# Reshaping a nanobody against ribosomal protein bS6

A lone tryptophan marked our site, on a strand of the small ribosomal subunit protein bS6 from the Microgenomates group. Our binder was a nanobody. Every structure and effect here was predicted, and no binding measurement entered into it.

The target: MINTFPFVMIITMRSYELTLILNAGLDKSSQEKVLTKIKKIIDDSGGKMGKVEEWGKRQLSYPIKKQKEGVYLLLTLELEGKEAKKIEEKLKLEESVLRHLLIRKE

The starting nanobody: EVQLVESGGGLVQTGDSLRLSCAASGSNSDPPLMAWFRQAPGKQRELVARVIFEDLIEYADFAKVRFTISRDTAKQTVYLQMSSLRPEDTAVYYCAVGQSLGRYWGQGTQVTVSS

Folding the sequences together gives this model.
């Protein structure tokens, strides 16, 4: 007699907050293209991009990539924990992203 | 691993001011997000204020006028200046830093405001 345990795949999804500073020279259309690319990065990781809050153009405390201003965005994400570092590495490759911060919300 | 130590709490009267301090240690990297939360008895922990990077500050609605968050990056310290304190500000105040893995919290500092 062969006992089989039910196989339960436990995927632990966590809520994250992603703060982005984008190149201030981007118009709205270009910002949307960057967001679409970021959404694809998230989707490809098995995650989900949620609410996008636009905090607008702001002066930076110091220049980043020779920019004195940036466009601030706040995104909510659902991710597997192991994917967070991979996503951050991909964001580092995005020229339009001046700075990012990915924080697990609990 | 980051360790957080809050200080500056105490018993004060309505209308008084307090300055809370939170020192971070144990990490060589400067945390890009530092925040204050509070938890009153029987209530959920709630954001009071946070600073992201050097230049993005967000306050809860109740804190916008009366509280000021600031940080000293060289000392890895975040402050919460609280003024015009009211009894409803009574809570344990927690310092927090944001990172990609788990959040680090301090032990909390009690603030009690009497009428």
């Amino acid at each position: 007699m062969i006992n089989t345990f039910p196989f339960v795949m436990i995927i632990t999804m966590r809520s994250y907050e992603l703060t982005l500073i984008l190149n201030a020279g981007l118009d709205k259309s270009s910002q949307e293209k960057v967001l679409t690319k970021i959404k694809k990065i998230i989707d490809d990781s098995g995650g989900k991009m949620g609410k996008v809050e636009e905090w607008g153009k702001r002066q930076l405390s110091y220049p980043i990539k020779k920019q004195k201003e940036g466009v601030y965005l706040l995104l909510t994400l659902e991710l597997e924990g192991k994917e967070a570092k991979k996503i951050e590495e991909k964001l580092k490759l995005e020229e339009s992203v001046l700075r990012h911060l990915l924080i697990r919300k609990e | 691993e980051v360790q957080l130590v809050e200080s500056g709490g105490g018993l004060v009267q309505t209308g008084d001011s307090l300055r809370l301090s939170c020192a971070a240690s144990g990490s060589n990297s400067d945390p890009p997000l530092m925040a204050w939360f509070r938890q009153a008895p029987g209530k959920q922990r709630e954001l009071v204020a946070r600073v992201i990077f050097e230049d993005l500050i967000e306050y809860a609605d109740f804190a916008k006028v009366r509280f000021t968050i600031s940080r000293d990056t060289a000392k890895q310290t975040v402050y919460l200046q609280m003024s015009s304190l009211r009894p409803e500000d009574t809570a344990v105040y927690y310092c927090a830093v944001g990172q990609s893995l788990g959040r680090y919290w301090g032990q909390g500092t009690q603030v009690t405001v009497s009428s």

We number each chain sequentially, without an antibody scheme. Initially, CDR2 lay across the target's strands, including that tryptophan, W55, while CDR1 touched target L101 and I103. Mutations always refer to the binder, and each variant was compared with the reference, the best design up to then.

## P32L

P32, in CDR1, rested on target L101. The computed result for P32L was essentially unaltered binding, so the reference stayed. Leucine touched the same residue, and apparently either nonpolar side chain sufficed.

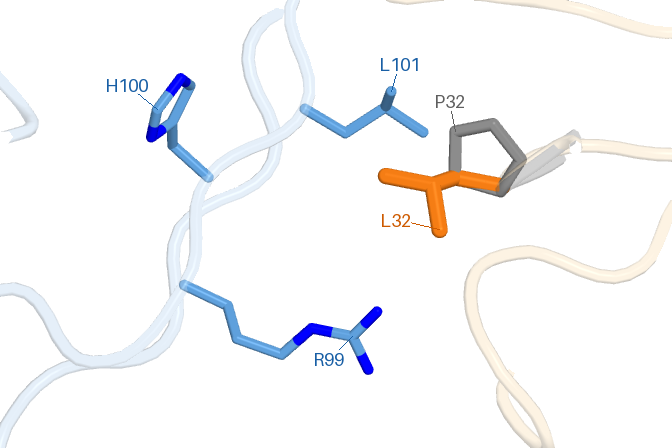
P32L beside target R99, H100 and L101, with the old side chain gray, the new one orange and target residues blue. These views use one predicted model apiece and draw its polar contacts as dashes; the text follows the consensus of the predictions, so the two can differ.

## E58S

E58, in CDR2, lay against target W55. The predicted outcome of E58S was no real change in binding, and it was not kept. Serine made no lasting contact, suggesting that glutamate had contributed little overall.

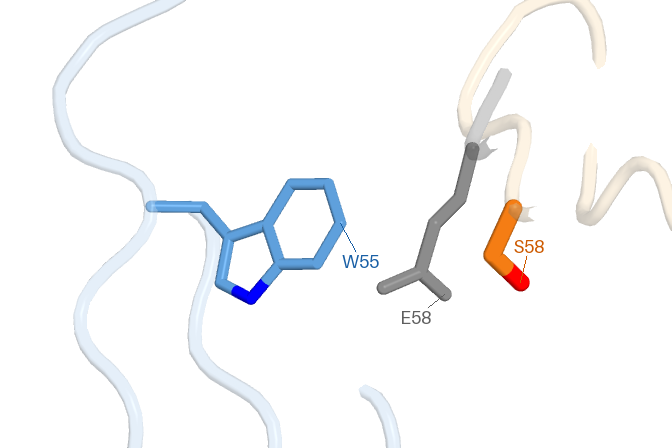
E58S beside target W55.

## R103M

R103, in CDR3, grazed target R104. For this binder, R103M was predicted to help binding, and it became the reference. Methionine packed against target I103, while binder L101 settled onto the helix at A84, K85 and E88. Removing a positive charge near another, and adding a nonpolar contact, probably let the loop sit closer.

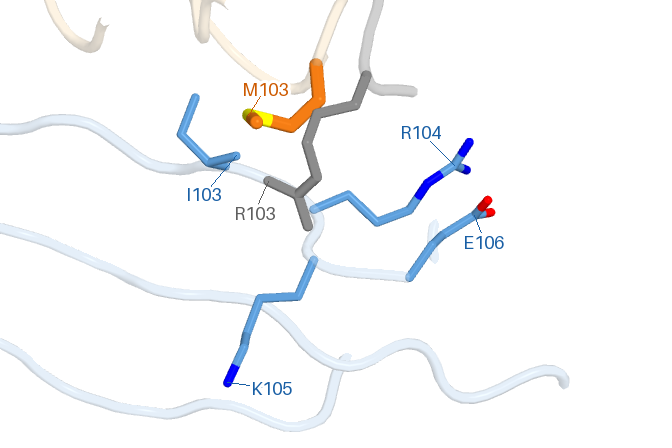
R103M with target I103, R104, K105 and E106.

## L33I + G98R + L101I

L33, in CDR1, contacted target L101. In CDR3, G98 brushed target I103, and L101 lay on the helix, its backbone hydrogen-bonded to that of target L102. Together, the mutations sharply weakened predicted binding and were dropped. No reliable pose emerged, so contacts could not identify the cause.

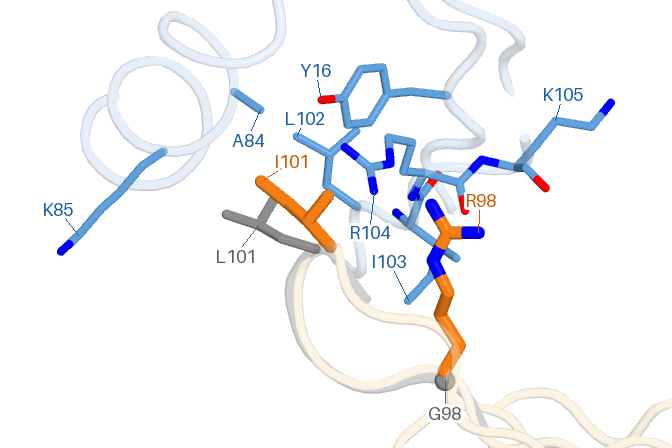
L101I and G98R, laid onto the earlier pose, near target A84, K85, L102 and I103.

## F53Y + E54H + L101Y

In CDR2, F53 nestled among target T19, I21, R99, H100 and L101, and E54 formed a salt bridge with R99. Binder L101 covered the helix. This variant's modelled grip was far looser, and we left it behind. Both tyrosines made hydrogen bonds, Y53 to the target's H100 backbone and Y101 to E88. However, the salt bridge vanished and target T19 lost its packing against binder positions 52 and 53, losses that may have outweighed those bonds.

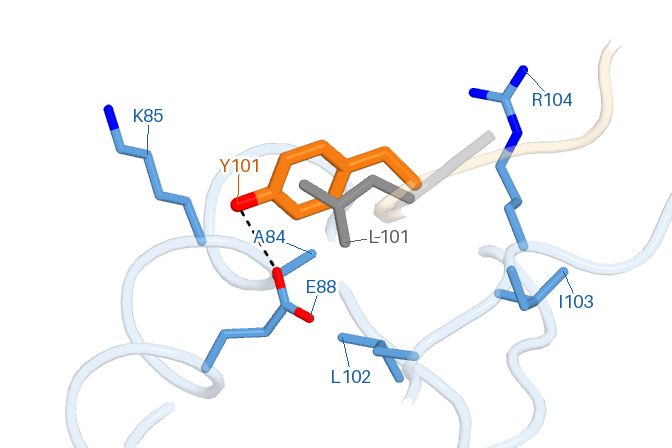
L101Y with target A84, K85, E88 and L102.

## G98L

G98 had only fleeting contact with target I103. The predicted verdict on G98L was a badly impaired binder, and glycine stayed. Leucine reached target L101, but binder L33, I52 and D55 lost contacts with target L101, T19 and Y72, respectively. A side chain here seemed to disturb the wider fit.

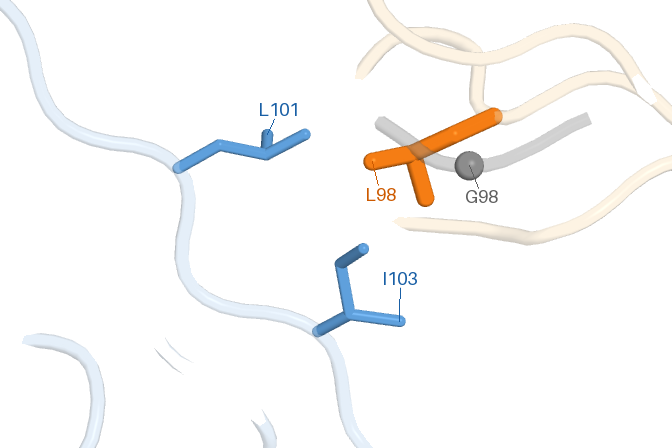
G98L with target L101 and I103.

## R50Q + I52S

In CDR2, R50 paired with the charge of target E17, and I52 leaned on T19. Binding was computed to be much weaker, and the reference held. There was no trustworthy pose to inspect, though removing either the charge or the nonpolar bulk could have mattered.

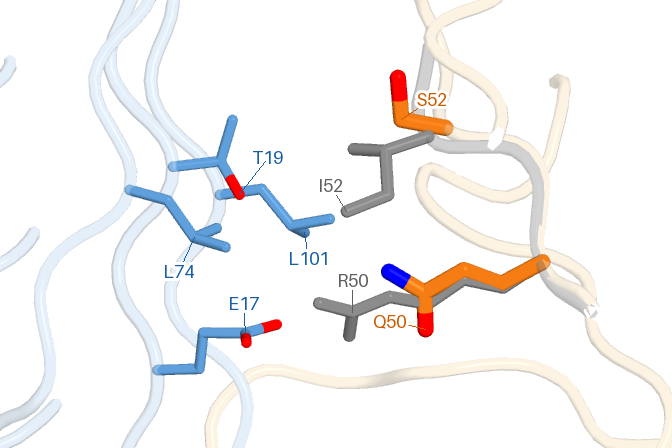
I52S and R50Q, laid onto the earlier pose, near target E17 and T19.

## R50F + L56R

R50 bridged to target E17, while L56, also in CDR2, packed against W55 and Y72. The predicted outcome was a large loss of binding, so neither was kept. The pose was uncertain. Phenylalanine could not form a salt bridge, and arginine may have suited the aromatic patch poorly.

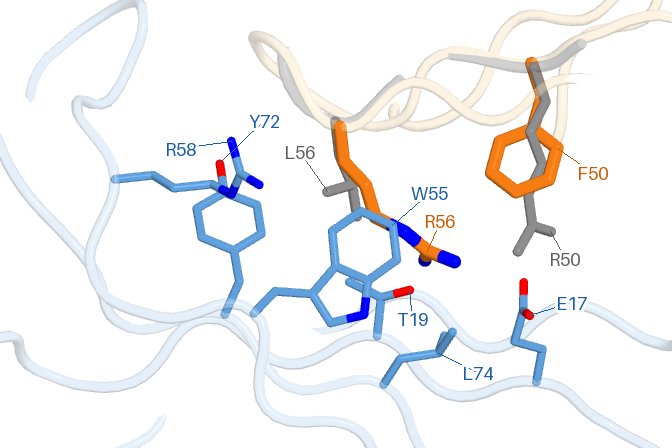
L56R and R50F with target E17, W55, R58 and Y72.

## S100Y

S100, in CDR3, hydrogen-bonded to target E88. S100Y hindered binding in the prediction and was discarded. Tyrosine packed on target E88 and L102 and made a backbone bond to L102, but binder L101 left A84 and K85, and D55 lost its bond to target Y72. The ring probably displaced its neighbor from the helix.

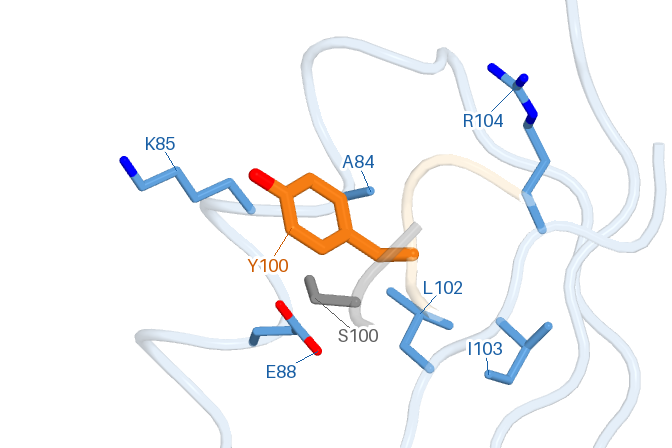
S100Y, with the old binder laid onto the new pose, near target A84, K85, E88 and L102.

## R50S + L56Q + L101F

These positions held target E17, the W55 and Y72 rings, and the helix, respectively. The combination greatly weakened computed binding and went no further. With no convincing pose and several contact sites altered, we could not apportion the damage.

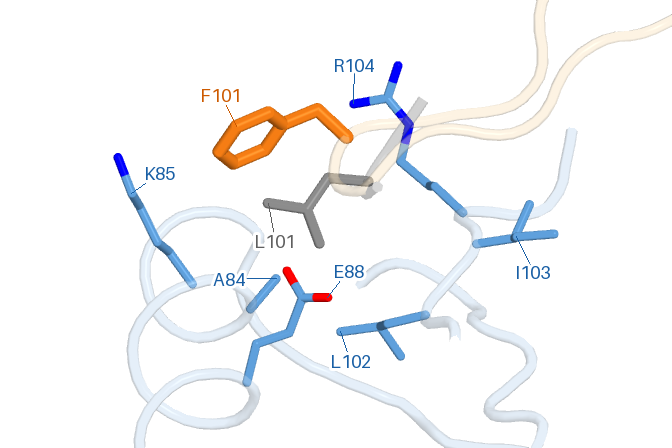
L101F with target A84, K85, E88 and L102.

## L56I + G98V

L56 sat on target W55 and Y72, and G98 skimmed I103. The predicted grip was much looser, and the reference remained. No dependable pose resulted. Given G98L, filling the glycine's position was a plausible cause, although isoleucine's different branching might have contributed.

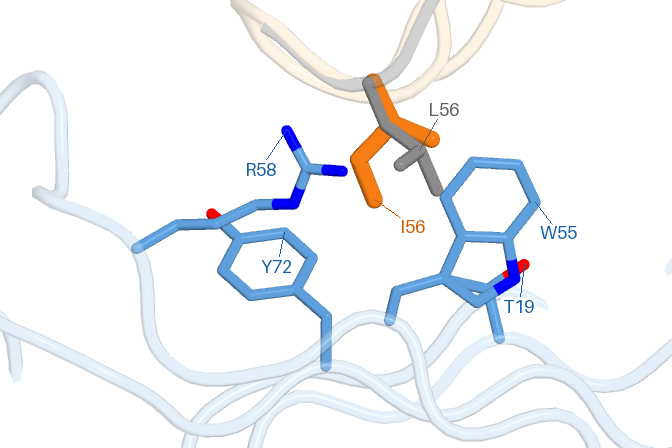
L56I with target W55, R58 and Y72.

## D55T + G102R

D55, in CDR2, packed against and hydrogen-bonded to target Y72, while G102, in CDR3, hardly met I103. The computed verdict was an improved binder, and both mutations entered the reference. T55 kept the Y72 bond and added a backbone-mediated one to target R58, and binder E54 gained a bond to S61. R102 stayed marginal. A better-seated CDR2 was a possible explanation, but neither mutation was tried alone.

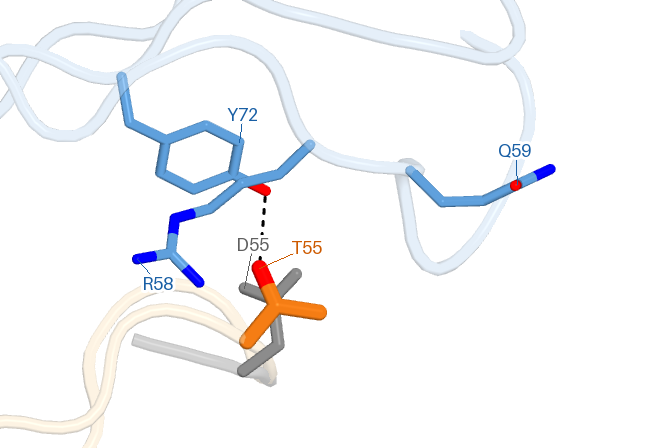
D55T with target R58, Q59 and Y72.

## G98V

G98 still only grazed target I103. For G98V alone, we computed far weaker binding and retained glycine. Valine packed on I103, but binder T55, L56 and S100 lost contacts with target R58, Y72 and E88, respectively, and binder E58 approached the like-charged E17. As with leucine, a local gain seemed to cost the overall fit.

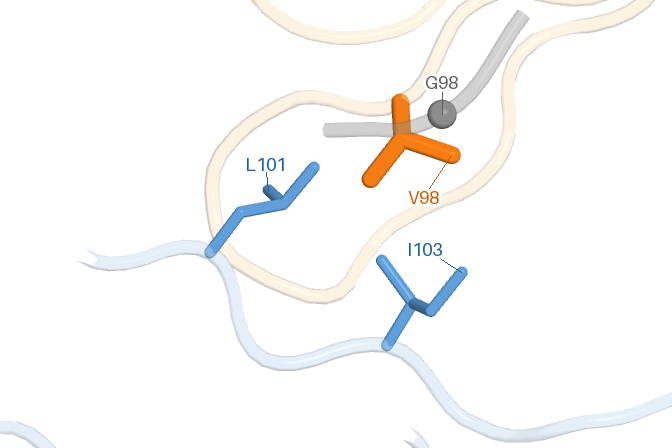
G98V with target L101 and I103.

## F53W + L101V

F53 occupied its patch around target I21, now also touching Y72, and binder L101 lay on the helix. The outcome was a predicted loss of binding, so both were dropped. Tryptophan kept most contacts but missed Y72, and binder I52 and E54 lost packing on target T19 and S61. Valine still reached the helix. The larger ring may have shifted CDR2, though valine could have shared responsibility.

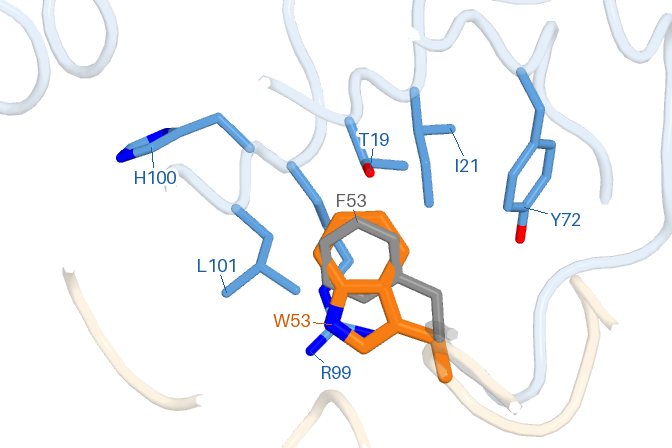
F53W with target T19, I21, Y72, R99, H100 and L101.

## R50K + G98T + L101S

R50 paired with target E17, G98 brushed I103, and binder L101 covered the helix. These mutations severely hindered modelled binding and were set aside. Lysine preserved the salt bridge and serine bonded to target E88, but the helix packing disappeared, as did T55's bonds to target R58 and Y72. Losing leucine's bulk and replacing the glycine were both likely liabilities.

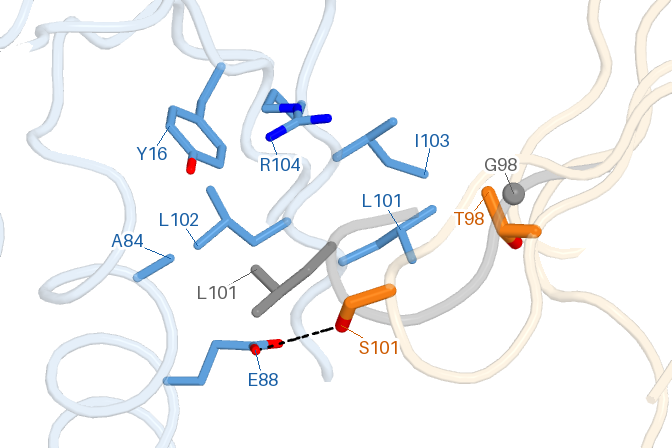
L101S and G98T near target A84, E88, L101 and I103.

## P31I + E58Q + Q99Y

P31, in CDR1, had no persistent contact, and E58 by now only grazed target W55. Q99, in CDR3, lightly touched target L101, L102 and I103. The trio improved predicted binding and became the reference. Q58 packed on W55, while I31 and Y99 made little or no contact. Binder L101 switched its backbone bond from target L102 to R104, and T55 and S100 lost their bonds to target R58 and E88. Neutral glutamine may have kept the reach that serine lacked while avoiding repulsion from target E17, but its contribution was not isolated.

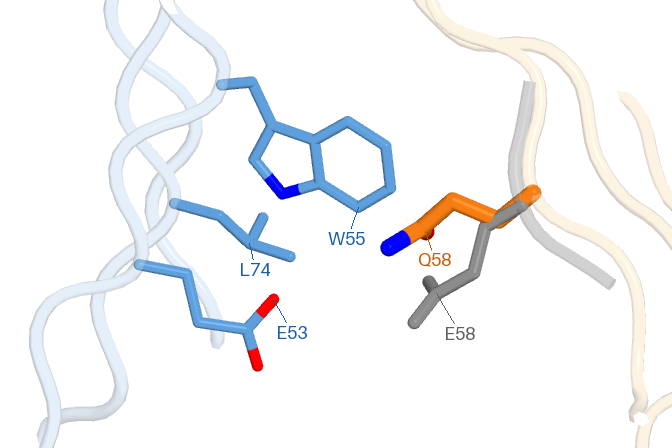
E58Q with target E53, W55 and L74.

## What the target asked for

The best design overall carried P31I + D55T + E58Q + Q99Y + G102R + R103M. Its modelled interface was confident, and it was predicted to bind far better than the start.

The final nanobody: EVQLVESGGGLVQTGDSLRLSCAASGSNSDIPLMAWFRQAPGKQRELVARVIFETLIQYADFAKVRFTISRDTAKQTVYLQMSSLRPEDTAVYYCAVGYSLRMYWGQGTQVTVSS

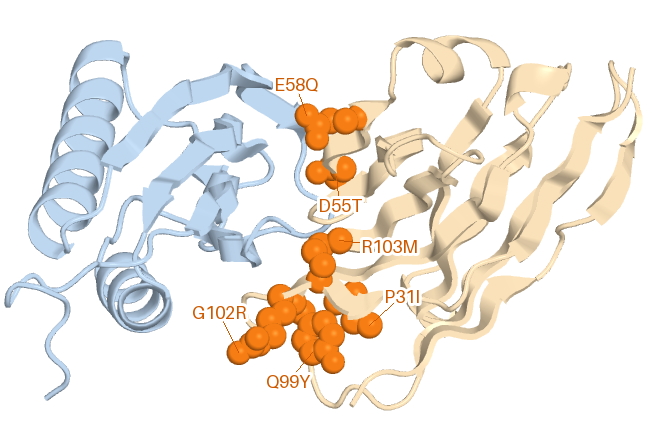
The final complex, with the target pale blue, the binder pale orange and side chains that differ from the start as orange spheres.

The predictions favored charged anchors around a nonpolar core in CDR2. Binder R50 and E54 paired with target E17 and R99, I52 covered T19, F53 filled the patch around I21, and L56 met W55 and Y72. Small, polar T55 bonded to Y72, and neutral Q58 lay on W55. Evidence for these preferences came largely from combined mutations.

Elsewhere, the predictions favored nonpolar side chains: proline or leucine at 32 and leucine at 33 against target L101, leucine at 101 against the helix, and methionine at 103 against target I103. They argued against a side chain at 98, a bulky ring at 100 and arginine at 103, and, less directly, against removing either salt bridge. New contacts did not appear to pay when they unseated existing ones.